Mutating a nanobody against the small subunit of a nitrite reductase

The starting design is a 118-residue nanobody modelled against the small subunit of an assimilatory nitrite reductase from Planctomycetota. It sits across a patch of strands and loops, holding on through all three CDRs and part of its framework.

Target sequence: MAEFVTVAKVGDIPPGQGQAFNVSGRMAAVFHNADGTYQAIDDFCPHMGASLAGGYVEDGVVMCPWHAWGFQLCDGAWIDNPKVKVDCFDVRVEGDQIQVRVNAKEE

Starting nanobody: QVQLVESGGGLVQAGGSLRLSCAASGSTSGIGTWGWYRQAPGKQRDFLAVIFGTGLTMYADSVKGRFTISRDNAKNTAYLQMNSLKVEDTAVYYCAAILALDPDLDYWGQGTQVTVSS

Co-folded model of the target and the binder:
Amino acid sequence: MAEFVTVAKVGDIPPGQGQAFNVSGRMAAVFHNADGTYQAIDDFCPHMGASLAGGYVEDGVVMCPWHAWGFQLCDGAWIDNPKVKVDCFDVRVEGDQIQVRVNAKEE
Amino acid sequence: QVQLVESGGGLVQAGGSLRLSCAASGSTSGIGTWGWYRQAPGKQRDFLAVIFGTGLTMYADSVKGRFTISRDNAKNTAYLQMNSLKVEDTAVYYCAAILALDPDLDYWGQGTQVTVSS
């Protein structure tokens, strides 16, 4: 089981935005939701490899900035067809630290 | 297998409005997501608006409040209502569609020119 890695401090990711971090060899897109929670998914859009961290976010869905694929942050599923999805990662706040743990890619 | 045709482009004065249409033909069942993009000469193609199968919409900051995407599933058509047009909105406008059943394929129209004069 991979360890949690501190990626940022609370306040470093504005609400409604995401940032990408290298976590244990995988790129994680970490989003600060409007309700104060954090969610993390694989940063790699499976369509063309765009970074999802830079995408627009609305109602818990991030849109790939290149070709409008929308992924639900809660489970990584493509909004129009849940058979296509990206991995979700664990995220927690410990004190003022935002921490992410990536799982093995073959989950 | 799907063909997209944009219409409604043209010349308009700054402050004016245009409505773009994107009609799909061919094997159009299962279009999940529609998007609008534009490309000005010498620039990369820019995202403008998306409407997902659930009805959720998103907009680029540069057009939020001025542009509205909508869809009519019965006609296999998407629309972009563009208000308060500025000279910097001058570009070729493209629609795109993504089939939910074949997510490896996205379809693009050939584009329609929008020219905003001062």
């Amino acid at each position: 089981m991979a360890e949690f890695v501190t990626v940022a401090k609370v306040g470093d990711i504005p609400p409604g935005q995401g940032q990408a971090f290298n976590v244990s060899g995988r790129m994680a897109a970490v989003f600060h939701n409007a309700d104060g929670t954090y969610q993390a998914i694989d940063d790699f859009c499976p369509h063309m490899g765009a970074s999802l961290a830079g995408g627009y976010v609305e109602d818990g869905v991030v849109m790939c900035p290149w070709h409008a694929w929308g992924f639900q942050l809660c489970d990584g599923a493509w909004i129009d067809n849940p058979k296509v999805k990206v991995d979700c990662f664990d995220v927690r706040v410990e004190g003022d630290q935002i921490q992410v743990r990536v799982n093995a890619k073959e989950e | 297998q799907v063909q997209l045709v944009e219409s409604g482009g043209g010349l308009v004065q700054a402050g004016g409005s245009l409505r773009l249409s994107c009609a799909a033909s061919g094997s159009t069942s299962g279009i999940g997501t529609w998007g609008w993009y534009r490309q000005a000469p010498g620039k990369q193609r820019d995202f403008l608006a998306v409407i997902f199968g659930t009805g959720l919409t998103m907009y680029a900051d540069s057009v939020k409040g001025r542009f509205t995407i909508s869809r009519d599933n019965a006609k296999n058509t998407a629309y972009l209502q563009m208000n308060s047009l500025k000279v910097e909105d001058t570009a070729v406008y493209y629609c795109a569609a993504i089939l939910a059943l074949d997510p490896d394929l996205d379809y693009w129209g050939q584009g329609t020119q929008v020219t905003v004069s001062s």

Residues are numbered sequentially along each chain, not by an antibody scheme. In CDR2, the binder's V50, F52, T54, L56 and M58 cover a largely nonpolar surface that includes the target's Y56, V61, M63, A68 and I79. In CDR3, I98 and P103 rest against the target's W69 and W78. Hydrogen bonds tie the binder's T33 and G53 to the target's D80, and the binder's D106 to the target's H47.

Every structure here, and every gain, loss or tie, is a computational estimate rather than a measurement. Each candidate carries mutations in the binder and is compared with the incumbent, the best design so far.

The first candidate, V50→P, is predicted to be deleterious. Valine lies against the target's M63 and A68, whereas the proline variant has no reliable pose. Proline lacks a backbone NH and may disturb the strand leading into CDR2.

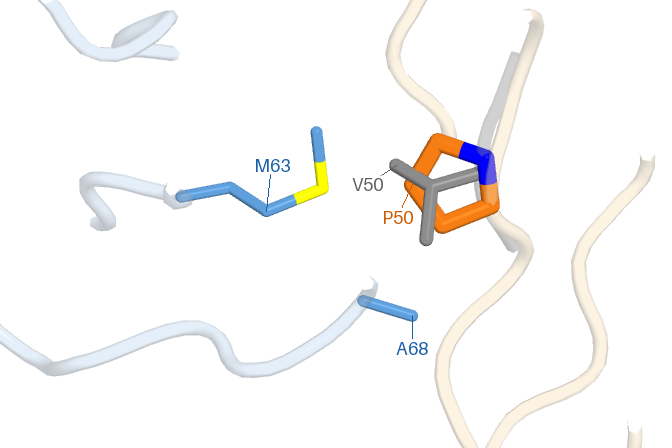
V50→P near the target's M63 and A68, with the old side chain in gray, the new one in orange and target residues in blue. Dashes in these pictures mark polar contacts in a single prediction; the discussion ignores those that don't recur across predictions.

F52→Y is favored by the calculation. Phenylalanine contacts the target's M63, G70 and I79. Tyrosine keeps G70 and I79, trades M63 for D80, and hydrogen-bonds to the backbone of A68. Elsewhere, the binder's V50 leaves M63 and its D61 gains a backbone hydrogen bond to the target's Y56. The added hydroxyl probably anchors a ring that already fits, and this candidate becomes the incumbent.

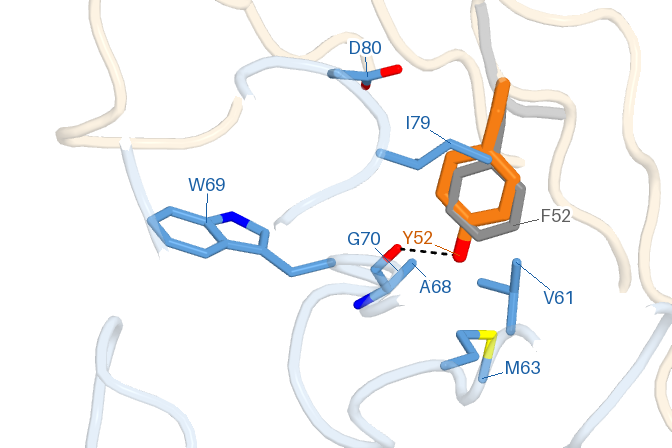
F52→Y among the target's M63, A68, G70, I79 and D80.

Pairing Y52→F with L101→D is predicted to be deleterious. The ring returns to the target's M63 and loses its bond to A68, and backbone hydrogen bonds from the binder's T33 and D61 also vanish. L101 only grazes the target's N81, and aspartate finds no lasting partner. The missing hydroxyl is a plausible cause, though this pair cannot establish it.

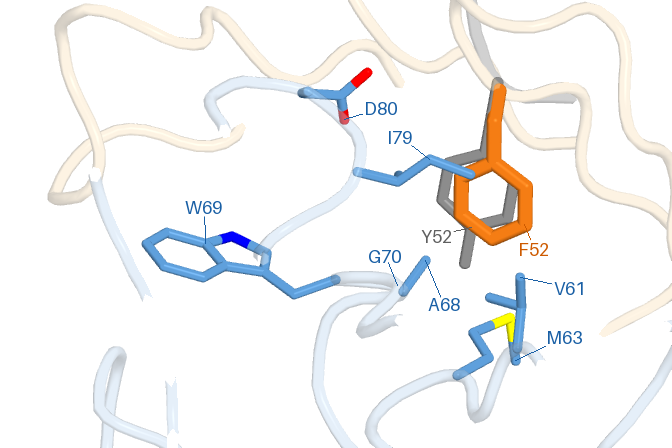
Y52→F beside the target's V61, M63, A68, G70 and I79.

The calculation strongly disfavors M58→K with I98→F. In the incumbent, M58 spans the target's Y56, E58, V61 and M63, and I98 leans on W78. The variant cannot be placed with confidence. Either a charge on a mostly nonpolar patch or a bulky ring beside tryptophan could be responsible.

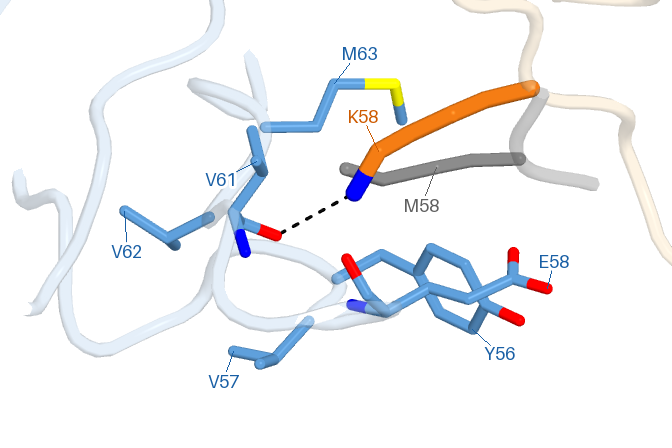
M58→K with the target's Y56, E58, V61 and M63.

Y52→R together with D106→S is predicted to be strongly deleterious. No dependable pose remains. Arginine replaces the ring lying over the target's G70 and I79 with a flexible, charged chain, while serine removes an acid that lightly touches H47 and H67. Their effects cannot be separated here.

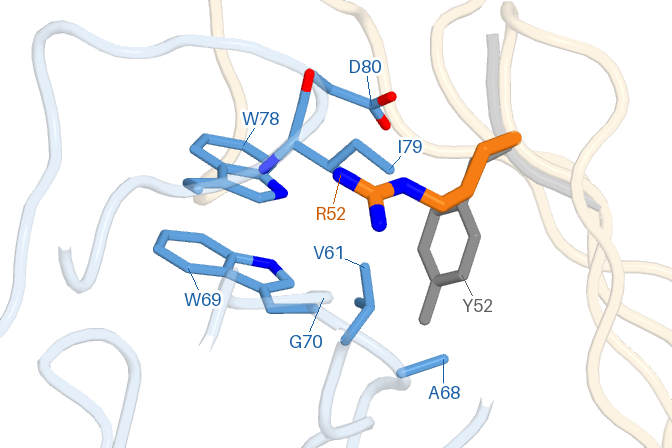
Y52→R, laid onto the earlier design's pose, near the target's A68, G70, I79 and D80.

Y52→S with L101→F is also heavily disfavored. The model finds no convincing placement. Serine keeps a hydroxyl but is probably too short to reach the target's A68 or cover I79. The new phenylalanine, at a position that only skims the target's N81, may contribute too.

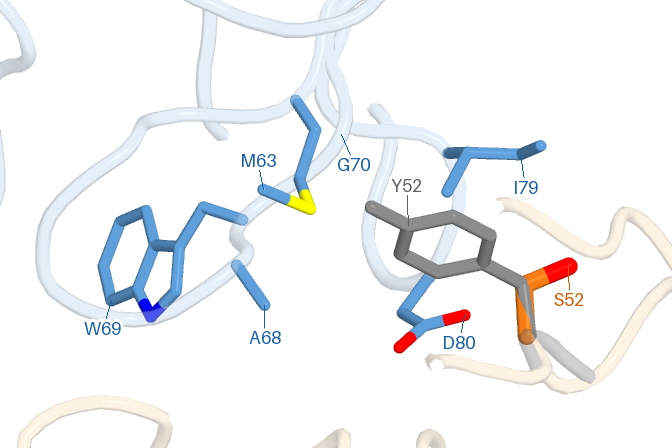
Y52→S, overlaid on the earlier design's pose, with the target's A68, G70 and I79.

For G32→N with Y52→D, the prediction is a large loss. The pose is again uncertain. Aspartate would put a negative charge near the target's D80, where tyrosine offers a ring. Asparagine adds bulk to a CDR1 glycine that brushes the same acid, so either mutation could hurt.

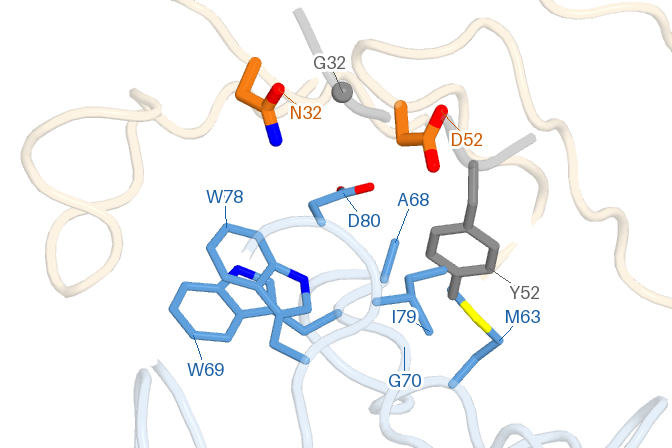
Y52→D and G32→N, with the target's A68, I79 and D80.

L56→N is disfavored by the calculation. Leucine rests against the target's E58, V61 and I79, while asparagine makes only glancing contact with D59, V61 and I79. The binder's D61 also loses its bond to the target's Y56. A polar amide seems a poor cover for these nonpolar side chains.

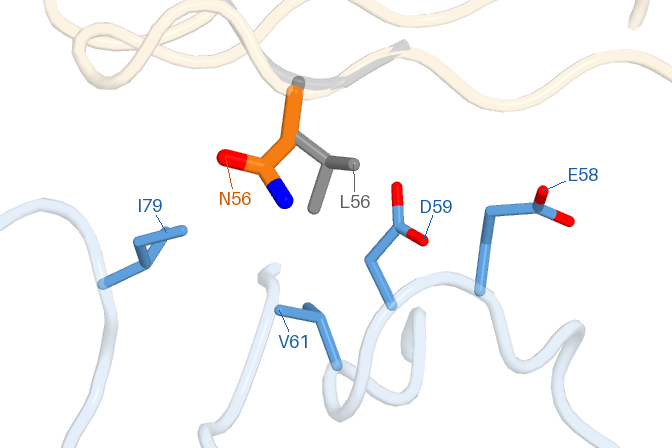
L56→N beside the target's E58, D59, V61 and I79.

The combination of D102→N and P103→L is predicted to be beneficial. Neither new side chain holds a steady contact, and proline's contacts with the target's W69 and W78 are gone. Instead, the binder's I98 gains W69, A100 gains W78, and D106 hydrogen-bonds to H47, although G53 loses its bond to D80. CDR3 appears to settle differently, but neither mutation can be credited alone. Both pass into the new incumbent.

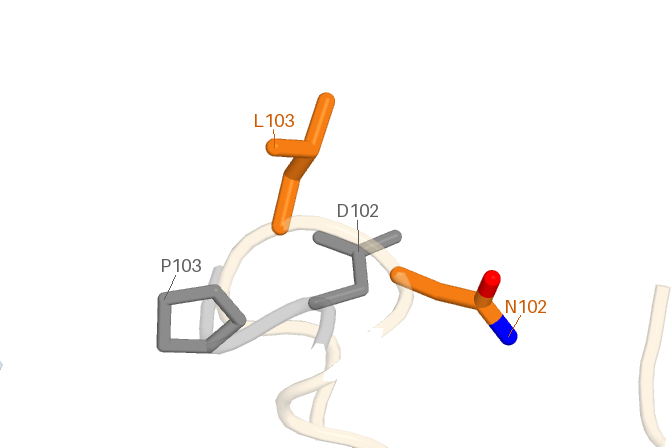
P103→L and D102→N, with the old binder laid onto the new pose and no target residue close enough to draw.

On its own, D106→S is predicted to be deleterious. Aspartate now hydrogen-bonds to the target's H47 and W69, whereas serine keeps no stable contact. The binder's I98 and A100 also slip off the tryptophans, suggesting that a short, neutral residue here leaves CDR3 less well supported.

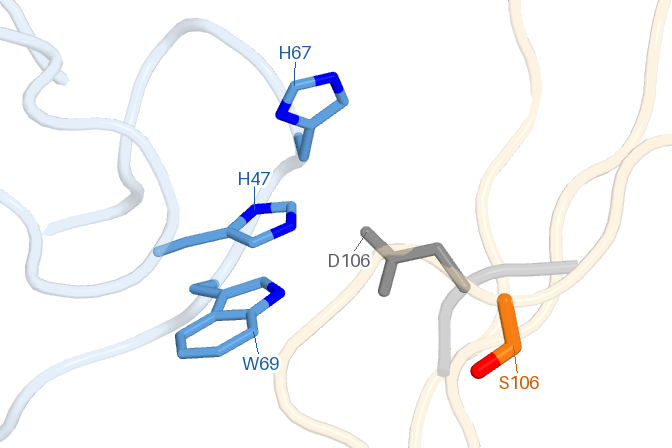
D106→S near the target's H47, H67 and W69.

T54→W with D104→L is strongly disfavored. Tryptophan keeps threonine's contact with the target's I79 and adds V61. Leucine grazes H47, where aspartate had no steady partner, and the binder's A100 loses W78. These modest shifts do not explain so large a drop, but they show that added contact need not mean a better prediction.

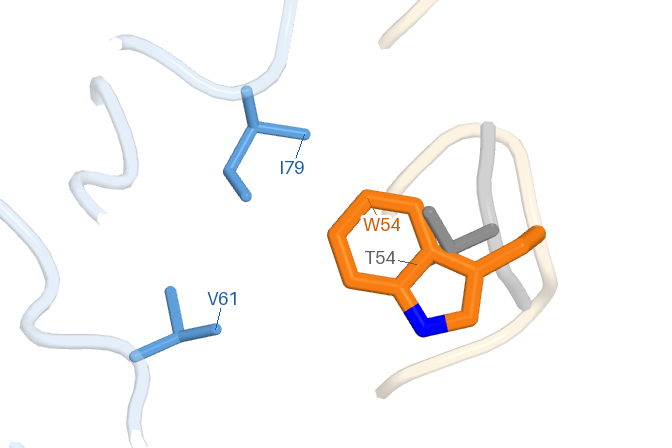
T54→W next to the target's V61 and I79.

A large penalty is predicted for L56→E with A100→V. The variant has no trustworthy pose. Glutamate would face the target's acidic E58 and D59, which leucine contacts without repulsion. Branched valine might also crowd alanine's place against W78 and D80.

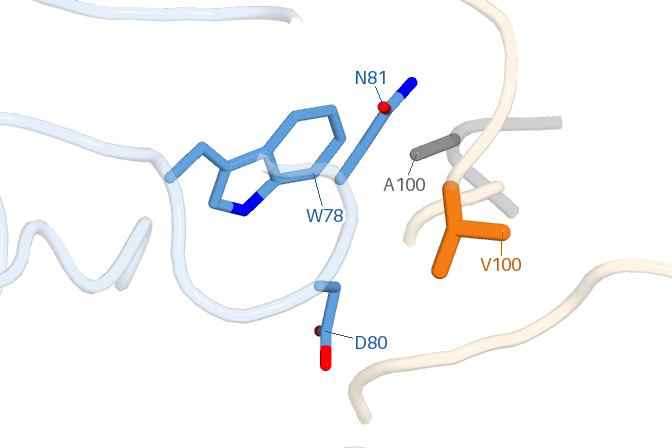
A100→V with the target's W78, D80 and N81.

M58→F is predicted to be neutral. Phenylalanine retains methionine's contacts with the target's Y56, E58, V61 and M63 and extends to V57. This patch seems to accept either large nonpolar side chain, and the incumbent keeps methionine.

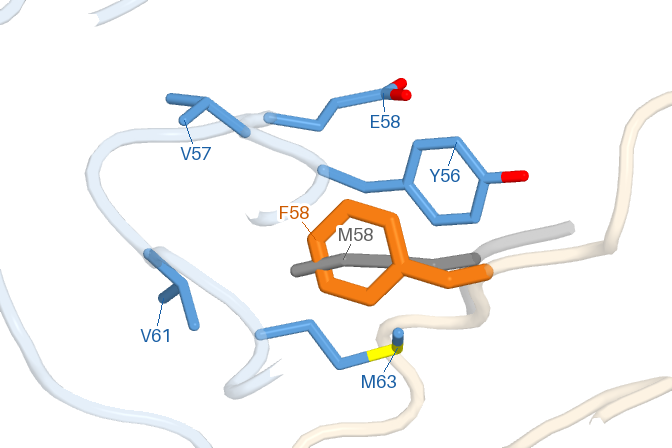
M58→F across the target's Y56, V57, E58, V61 and M63.

The calculation disfavors I98→P. Both residues contact the target's W69, but with proline the binder's D106 loses its hydrogen bond to that tryptophan. A constrained backbone at the base of CDR3 may shift the neighboring residues.

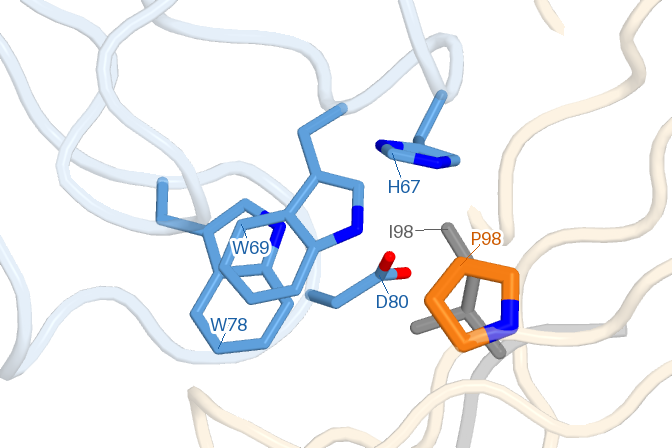
I98→P near the target's H67, W69, W78 and D80.

V50→W is predicted to be strongly deleterious. Valine sits against the target's A68, and with tryptophan no credible pose emerges. The space probably cannot hold so large a ring. Taken with the proline result, this suggests a need for a compact residue that suits a strand.

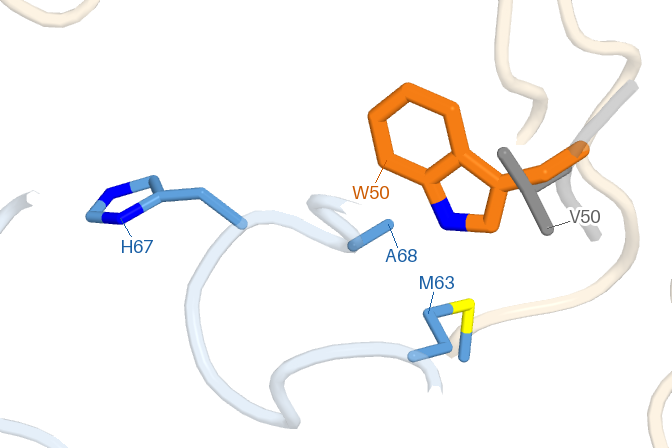
V50→W beside the target's M63, H67 and A68.

Y52→F, this time alone, is strongly disfavored by the calculation. Phenylalanine keeps the target's G70 and I79 and adds V61 and M63, and the binder's V50 regains M63. However, the hydrogen bond to the A68 backbone disappears, as does the one between the binder's D61 and the target's Y56. This isolates the hydroxyl, whose loss the extra nonpolar contact apparently cannot offset.

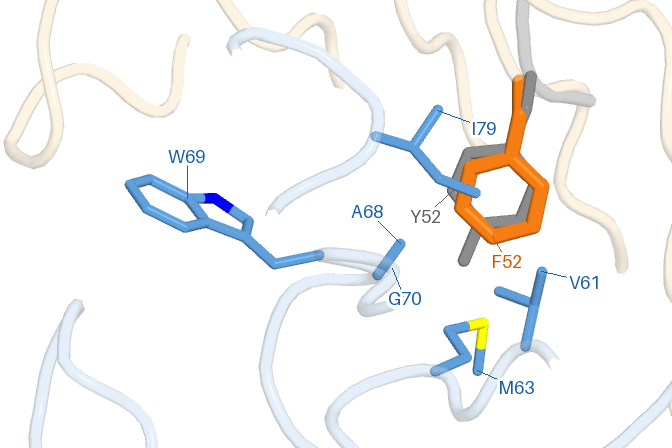
Y52→F among the target's V61, M63, A68, G70 and I79.

D106→E comes out as neutral in the prediction. Glutamate gives up the hydrogen bonds to the target's H47 and W69 and lies against H67. The binder's G53 recovers its bond to D80, while A100 loses W78. Since serine fares worse, an acid able to reach the histidines may matter more than any particular bond. Aspartate stays.

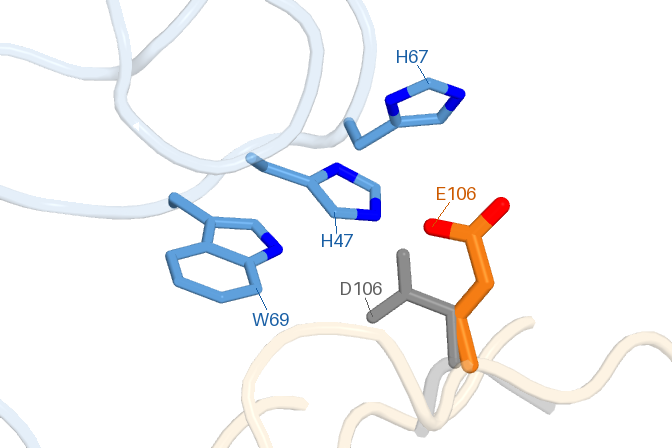
D106→E with the target's H47, H67 and W69.

Y59→R with A100→P is favored by the calculation. Arginine, like tyrosine, only brushes the target's Y56, and proline keeps alanine's contacts with W78 and D80, so the contacts offer little explanation. Proline may stiffen CDR3, or arginine may complement the target's acidic surface. The pair is carried forward as the incumbent.

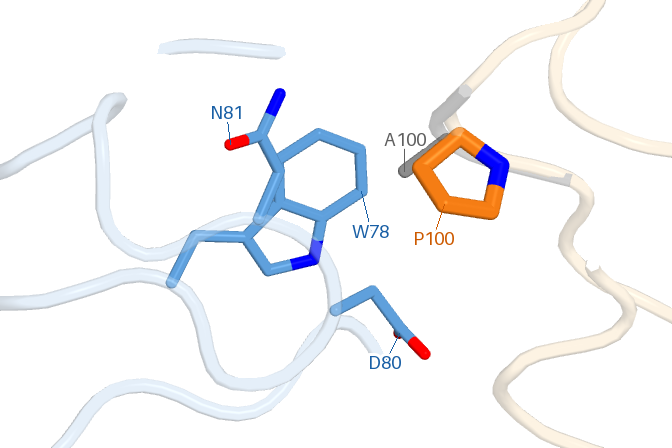
A100→P beside the target's W78, D80 and N81.

Y52→R with L105→F is predicted to be strongly deleterious. The variant lacks a reliable pose. It gives up tyrosine's bond to the target's A68 and enlarges a leucine that rests on W69. Arginine at position 52 has now fared badly with different partners, which casts suspicion on it without isolating it.

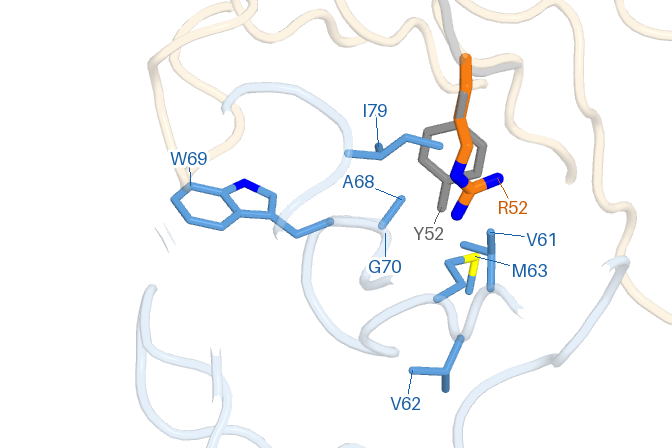
Y52→R, laid onto the earlier design's pose, near the target's A68, W69, G70 and I79.

The best design overall carries F52→Y, Y59→R, A100→P, D102→N and P103→L. The calculation favors it over the start by a wide margin, although its modelled interface is only moderately confident.

Final nanobody: QVQLVESGGGLVQAGGSLRLSCAASGSTSGIGTWGWYRQAPGKQRDFLAVIYGTGLTMRADSVKGRFTISRDNAKNTAYLQMNSLKVEDTAVYYCAAILPLNLDLDYWGQGTQVTVSS

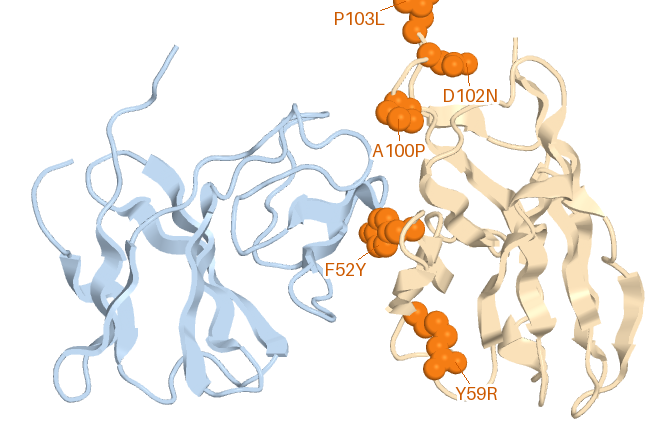
The whole final complex, with the target in pale blue, the binder in pale orange and the side chains that differ from the start as orange spheres.

For this target, the predictions most clearly favor tyrosine at binder position 52, with its ring over the target's G70 and I79 and its hydroxyl within reach of the A68 backbone. Around it they favor nonpolar side chains: compact valine at 50, leucine at 56 against the target's V61, and methionine or phenylalanine at 58 across Y56 and M63. The binder's F47 contacts that same patch and its T33 hydrogen-bonds to the target's D80, though neither is varied here.

In CDR3, the favored design sets I98, P100 and L105 against the target's W69 and W78 region, with an acid at 106 near the histidines. P100 with R59, and N102 with L103, are supported only as pairs.

The predictions argue against removing the hydroxyl at 52, proline at 50 or 98, tryptophan at 50, asparagine at 56 and serine at 106. Charged residues at 52, 56 or 58, serine at 52 and tryptophan at 54 also look risky, although each appears only alongside another mutation.